The target is a hydrogenase expression/formation protein from Pseudomonadota, and its sequence is: AALAAAAHAAAAPELPASDTHPSGVMNAPAILTEVRDQVARWRAGAAPHVINLTLLPLSSEDGAFIDAVLGGGPVSVLSRGYGNCRIASTGVVHCWRIAYFNSQDTLILNTIEITDLPEIVQAAPEDIDDSHERLAQLIDWVEEA

The binder, a 71-residue minibinder, starts as: SNYKMIIIILEGKFKITFKFFKGSDKVKIIYYKKGEEKEITVDKEKFKKIYEELKKEFGIEVPEIEDYLNN

Computed backbone of the complex, before any changes:
């Protein structure tokens, strides 16, 4: 809840309207229309929605246009484990960019997710774990030094 | 927005959050100790020391961390 609120504090409530596009932009407007529509559906109670950009024939101009229109939000999440995931809030409320990379730093899945907070970052603090305690001890030690 | 937030999750191990404020030398660090959320505020010089130790001990790396430190 606090994380979702932080992500949305800077977000615009709607996408900009645009009937003009840079040369070479082909599929981005349809994607952004889908984002607008799905944000509206989310606010009306729909389930979270995922747009899989990896499966679409996007030009570099499409990507740049999408990045420019969505903009950046204040939240970045770096999740490590069995793979690397980078999650970023956008300037559009309820809209997140999520990218998954393999161990060679190759992008393997690129999505836009319409939700209040992506499920992969909704981890509550786990039971006390040795790594949490080591981390806390290190922080305390350096702060006191 | 007046801040940037970086959340680092090492799945199965820990979660830590850094919160940087535009035009400030303060950084908030949010972490967990004995299952409780703790929050401290340090200046950027102390943050750099903490960050270097976290890199050394946990392999934590934040791409473009200097952009957040040089706001």
């Amino acid at each position: 809840a606090a994380l979702a609120a932080a992500a949305h504090a800077a977000a615009a409530p709607e996408l900009p309207a645009s009937d003009t596009h840079p040369s070479g932009v082909m599929n981005a407007p349809a994607i952004l229309t889908e984002v607008r529509d799905q944000v509206a559906r989310w606010r009306a109670g729909a389930a979270p929605h995922v747009i899989n950009l990896t499966l679409l024939p996007l030009s570099s101009e499409d990507g740049a246009f999408i990045d420019a229109v969505l903009g950046g939000g204040p939240v970045s999440v770096l999740s490590r484990g069995y793979g690397n995931c980078r999650i970023a809030s956008t300037g559009v409320v309820h809209c997140w960019r999520i990218a998954y990379f393999n161990s060679q730093d190759t992008l393997i899945l690129n999505t836009i997710e319409i939700t209040d907070l992506p499920e992969i970052v909704q981890a509550a603090p786990e039971d006390i774990d040795d790594s949490h305690e080591r981390l806390a001890q290190l922080i305390d030690w350096v702060e006191e030094a | 927005s007046n801040y940037k937030m970086i959340i680092i999750i090492l799945e199965g191990k820990f979660k830590i959050t850094f919160k940087f404020f535009k035009g400030s030398d303060k950084v908030k660090i949010i972490y967990y100790k004995k299952g409780e959320e703790k929050e401290i505020t340090v200046d950027k010089e102390k943050f750099k020391k903490i960050y270097e130790e976290l890199k050394k001990e946990f392999g934590i790396e934040v791409p473009e961390i200097e952009d957040y430190l040089n706001n």

The structures and binding outcomes here are all computed, the outcomes from predicted interface scores, and none has been measured.

Can I to W at position 8, in the binder's first strand, be regarded as beneficial for engagement of the target?

Prediction: No, it is detrimental, and the starting design remains the best design so far. The original I8 hardly meets the target, coming near only its L78. W8 reaches the target's L3, V77 and V121, so the contacts alone do not explain the loss. Perhaps so large a side chain is hard to accommodate here.

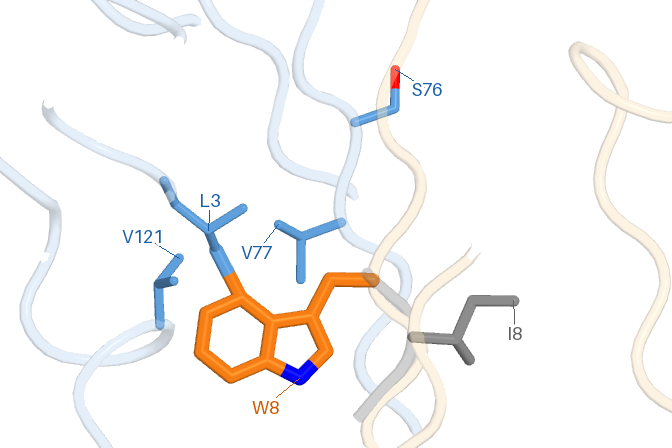
I8W in the binder, with the old side chain gray, the new one orange and target residues L3, S76, V77 and V121 blue. Only one of the repeated predictions is pictured each time, with dashes for its possible hydrogen bonds; a bond that most other predictions lack is treated as absent in the text.

Does I to N at position 7, in the same strand, undermine what the best design so far already does well against the target?

Prediction: No, it keeps pace, though it is not carried forward. Both I7 and N7 touch the target's L3 and V77, and both keep backbone hydrogen bonds with S76 and L78. The unchanged backbone pairing may be why a smaller, polar side chain is tolerated.

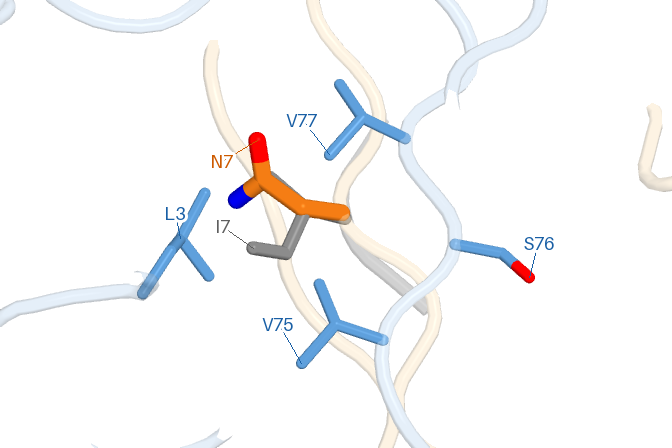
I7N in the binder, with target residues L3, V75, S76 and V77.

When comparing with the best design so far, could you kindly tell me if the version with M to Q at position 5, again in strand 1, has improved binding to the target?

Prediction: No, binding is on a par, and M5 stays. With either residue, the backbone at position 5 pairs with the target's P74 and S76. Binder residue Y3 loses its contact with A6, while K4 gains one with P74. Q is polar but uncharged, which may be mild enough for this spot.

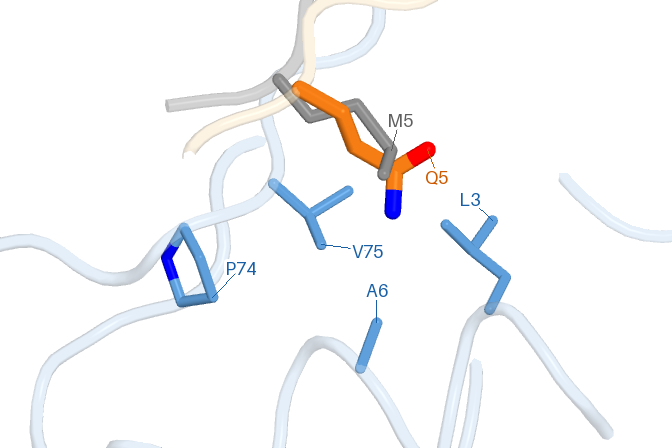
M5Q in the binder, with target residues L3, A6, P74 and V75.

Please excuse the basic question, but what does M to R at position 5 do to affinity for the target?

Prediction: Reduces it, so M5 stays again. The backbone bonds to P74 and S76 survive, but the modelled pose shifts: Y3 leaves the target's A6 and I7 leaves L3. A new salt bridge from the binder's E53 to the target's R134 does not make up for this. The likely problem is a full charge beside nonpolar residues, since uncharged Q keeps pace here.

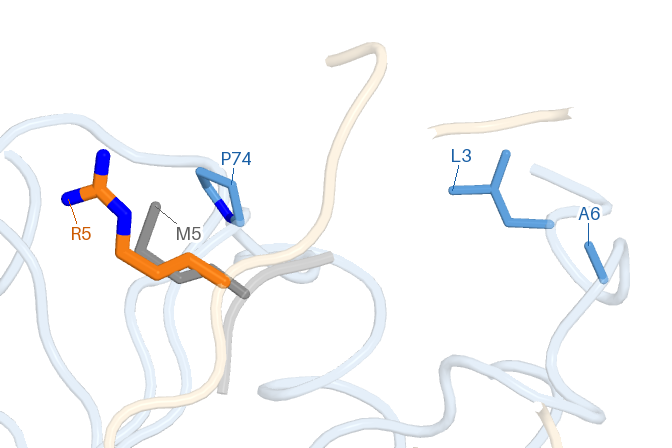
M5R in the binder, with target residues L3, A6 and P74.

Statement: V to M at position 62, in a loop near the binder's C-terminal end, would impair recognition of the target. True?

Prediction: Not true; recognition would improve, and M62 is carried forward in the new best design so far. V62 and M62 both rest against the target's L78. The binder's E64 also gains a hydrogen bond to S76, although I9 gives up V77. A longer nonpolar side chain probably suits this nonpolar patch.

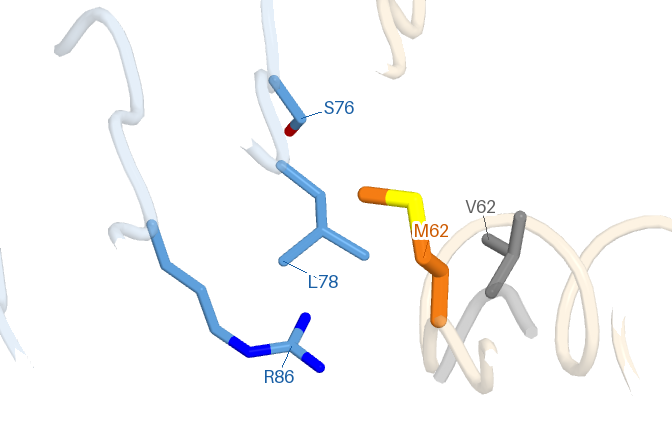
V62M in the binder, with target residues S76, L78 and R86.

Can the pair I to L at position 50, in helix 1, and I to H at position 60, in the following loop, be regarded as beneficial for engagement of the target?

Prediction: No, it is detrimental, and neither mutation is kept. L50 still covers the target's I139 and V142 and adds L138. At position 60, however, I60's contact with L78 disappears, and H60 only grazes R86. E64 also loses its bond to S76. The more polar H may suit L78 poorly, but the two mutations are not separated.

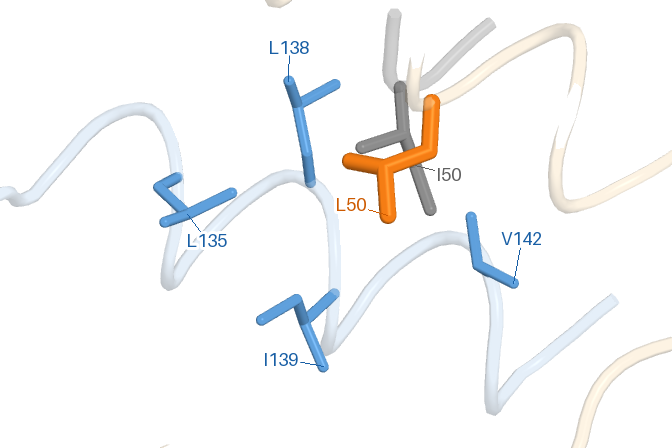
I50L in the binder, with target residues L135, L138, I139 and V142.

Does the pair I to K at position 40, in strand 4, and E to D at position 53, in helix 1, undermine what the best design so far already does well against the target?

Prediction: No, it builds on it, and both mutations are carried forward. I40 touches the target's I139 and E143, whereas K40 lies along V142 and A145. E53 rests on L138, while the shorter D53 makes only light contact with L138 and W141. A positive charge at position 40 may suit the acidic end of the target, which includes E143 and E144, but the pair shares the credit.

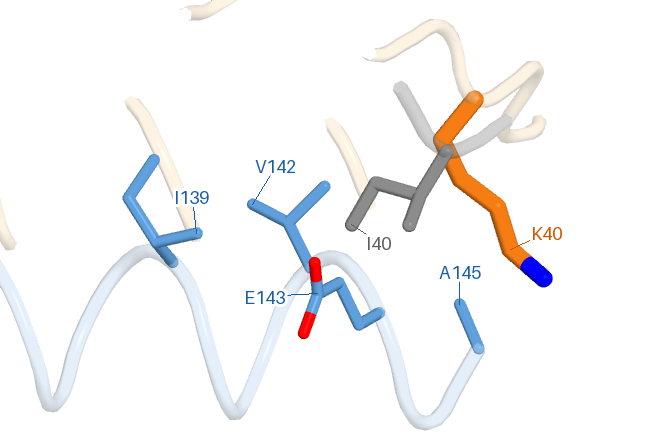
I40K in the binder, with target residues I139, V142, E143 and A145.

When comparing with the best design so far, could you kindly tell me if the version with K to Y at position 33, in strand 3, and K to V at position 34, in the adjoining loop, has improved binding to the target?

Prediction: No, binding has declined, and both lysines stay. K33 forms salt bridges with the target's D140 and E143; Y33 rests on A136 instead. K34 only brushes D127, and V34 has no lasting contact. The lost charge pairing at position 33 is the likelier cause, though the mutations come together.

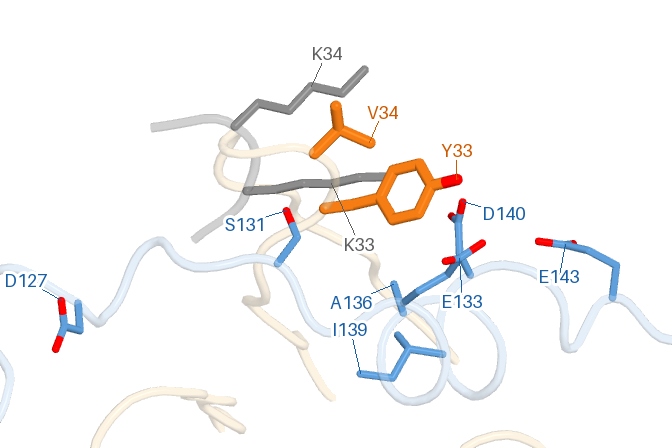
K33Y and K34V in the binder, with target residues D127, S131, E133, A136, I139, D140 and E143.

Please excuse the basic question, but what does K to R at position 13, in strand 2, do to affinity for the target?

Prediction: Leaves it alone, and K13 stays. Both residues form a salt bridge with the target's E126, and the backbone pairing there also persists. Since K and R are both positively charged, the near-tie is unsurprising.

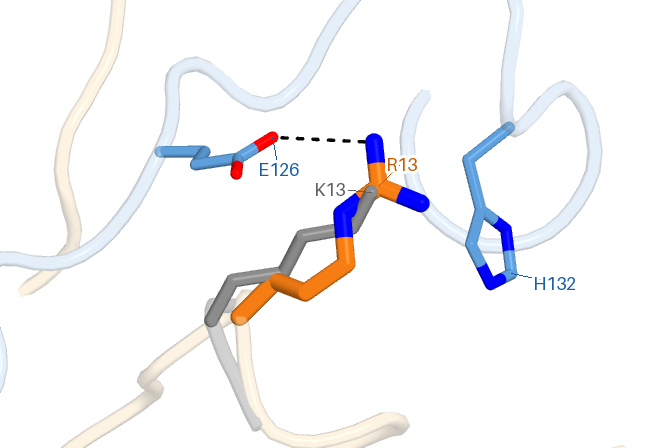
K13R in the binder, with target residues E126 and H132.

Statement: K to E at position 13 would impair recognition of the target. True?

Prediction: True, recognition would be impaired, so K13 stays. E13 keeps the backbone bond with the target's E126 but loses the salt bridge. Two negative side chains now sit close together, which probably costs binding. Elsewhere, K33 loses its salt bridge with D140.

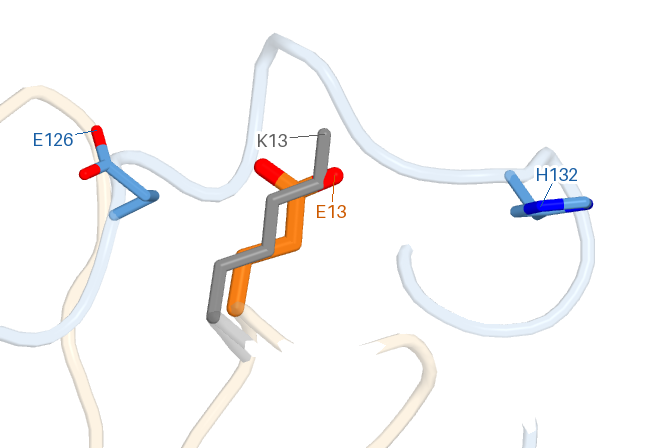
K13E in the binder, with target residues E126 and H132.

Can the pair F to Q at position 14, in strand 2, and K to L at position 40 be regarded as beneficial for engagement of the target?

Prediction: No, it is detrimental, and neither mutation is kept. F14 spans the target's E126, D127, I128, H132 and L135; Q14 retains only H132 and L135. L40 swaps V142 and A145 for E143. Losing an aromatic ring and a positive charge could each matter, and this design cannot separate them.

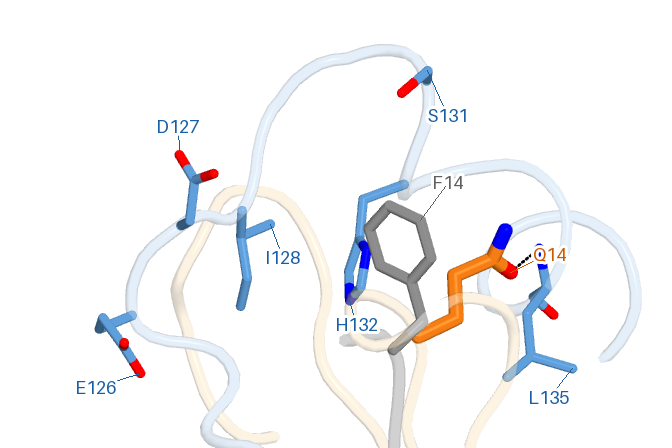
F14Q in the binder, with target residues E126, D127, I128, S131, H132 and L135.

Does F to Y at position 14 undermine what the best design so far already does well against the target?

Prediction: No, it keeps pace, though F14 stays. Y14 still covers the target's D127, I128, H132 and L135, giving up only E126. It also remains aromatic and similar in size, which probably explains the near-tie.

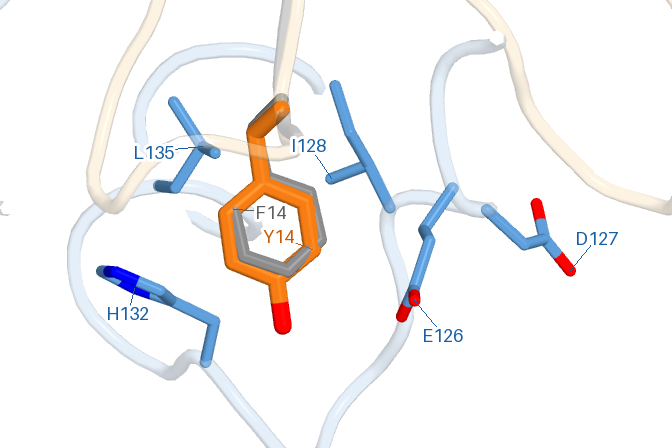
F14Y in the binder, with target residues E126, D127, I128, H132 and L135.

When comparing with the best design so far, could you kindly tell me if the version with G to N at position 12, in the loop between strands 1 and 2, has improved binding to the target?

Prediction: Yes, binding has improved, and N12 is carried forward. G12 barely meets the target's R80 and Y82, while N12 gains a backbone hydrogen bond with E126. Farther away, Y3's side chain now bonds to the backbone of A6 and A7. G is unusually flexible, so N may help to steady the loop.

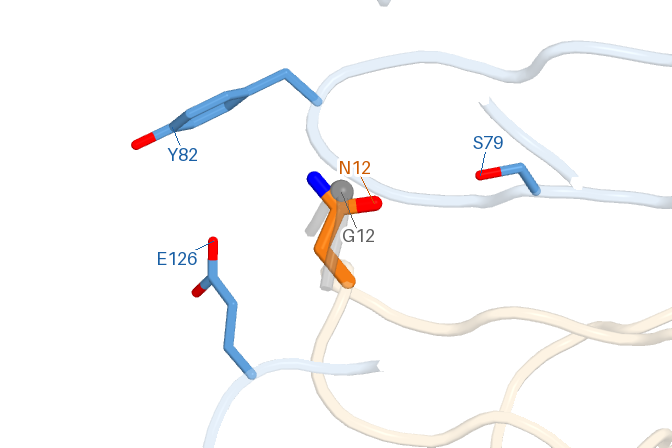
G12N in the binder, with target residues S79, Y82 and E126.

Please excuse the basic question, but what does D to K at position 53 do to affinity for the target?

Prediction: Reduces it, so D53 stays. D53 rests on the target's W141, whereas K53 moves to L138. The modelled pose shifts, and Y3 loses its bonds to A6 and A7. The mutation reverses the charge, but the contacts do not show clearly why that hurts.

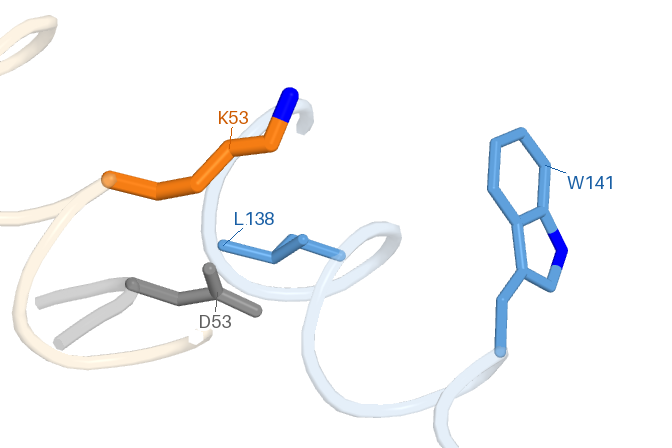
D53K in the binder, with target residues L138 and W141.

Statement: F to I at position 14 would impair recognition of the target. True?

Prediction: True, recognition would be impaired, so F14 stays. F14 now lies against the target's L135, L138 and I139. I14 keeps L135 but trades the other two for E126, I128 and H132, and Y3's bonds to A6 and A7 vanish. I is nonpolar but lacks a ring, so greasiness alone does not seem to be enough.

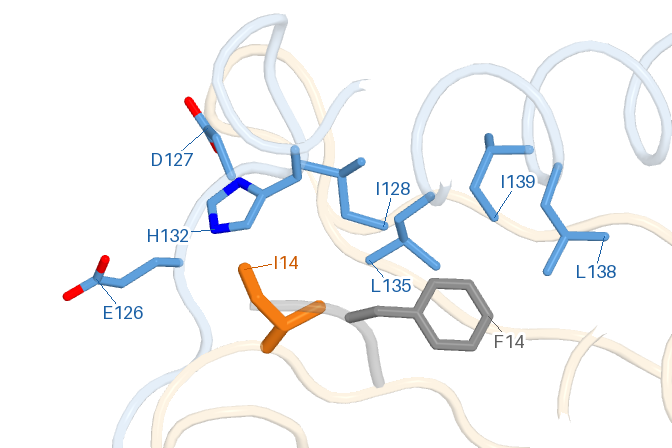
F14I in the binder, with target residues E126, D127, I128, H132, L135, L138 and I139.

Can the pair I to M at position 60 and M to Q at position 62 be regarded as beneficial for engagement of the target?

Prediction: No, it is strongly detrimental, and neither mutation is kept. M60 still touches the target's L78, as I60 does. M62 covers S76, V77 and L78, but Q62 only skims L78 and R86. Y3 also loses its contacts with A6 and A7. Polar Q in place of nonpolar M is the likelier culprit, though the pair is not separated.

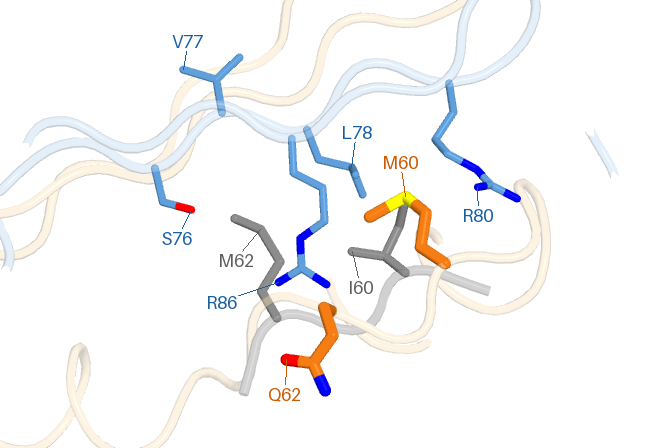
I60M and M62Q in the binder, with target residues S76, V77, L78, R80 and R86.

Does the pair K to R at position 13 and K to L at position 40 undermine what the best design so far already does well against the target?

Prediction: Yes, it undermines it badly, and both lysines stay. K13 pairs with the target's E126, while R13 turns to D129. K40's side chain bonds to the backbone of V142, E143 and A145; L40 cannot make such bonds and merely touches E143. The pose shifts too. K13R alone kept pace earlier, before N12 arrived, so suspicion leans toward K40L without settling on it.

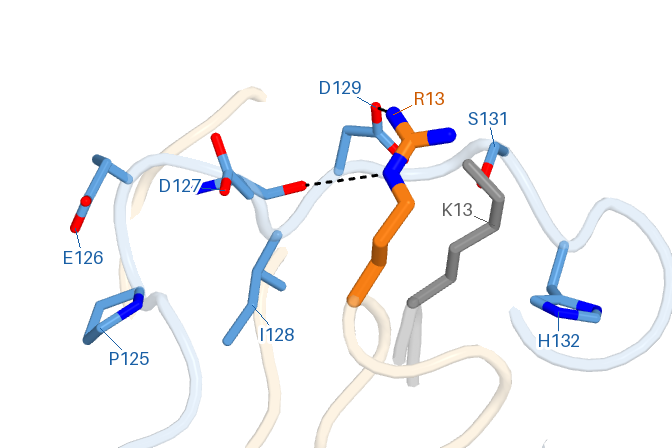
K13R in the binder, with target residues P125, E126, D127, I128, D129, S131 and H132.

The best design overall carries G12N, I40K, E53D and V62M, and is predicted to bind far better than the start: SNYKMIIIILENKFKITFKFFKGSDKVKIIYYKKGEEKEKTVDKEKFKKIYEDLKKEFGIEMPEIEDYLNN

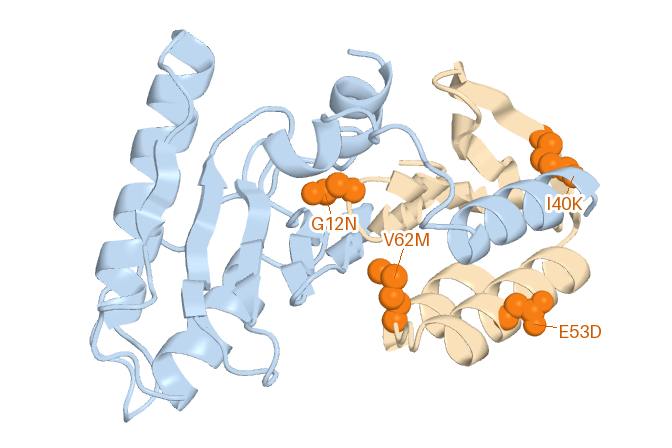
The whole final complex, with the target pale blue, the binder pale orange and the side chains that differ from the start as orange spheres.

So what does this target want from a binder? The predictions favor a first strand whose backbone pairs with the target's P74, S76 and L78. Position 5 there accepts M or Q but not charged R, position 7 accepts I or N, and position 8 is no place for W. Position 14 calls for an aromatic side chain, F or Y: I falls short, as does Q, though Q was tried only alongside K40L. Position 13 needs a positive charge facing E126, and a negative one should be avoided.

Lysines at positions 33 and 40 appear to suit the target's acidic end, although each was tested only in pairs. N is favored over G at position 12, and D over K at position 53. Near L78, M is favored over V at position 62, and the losing pairs hint that polar side chains at positions 60 and 62 are best avoided.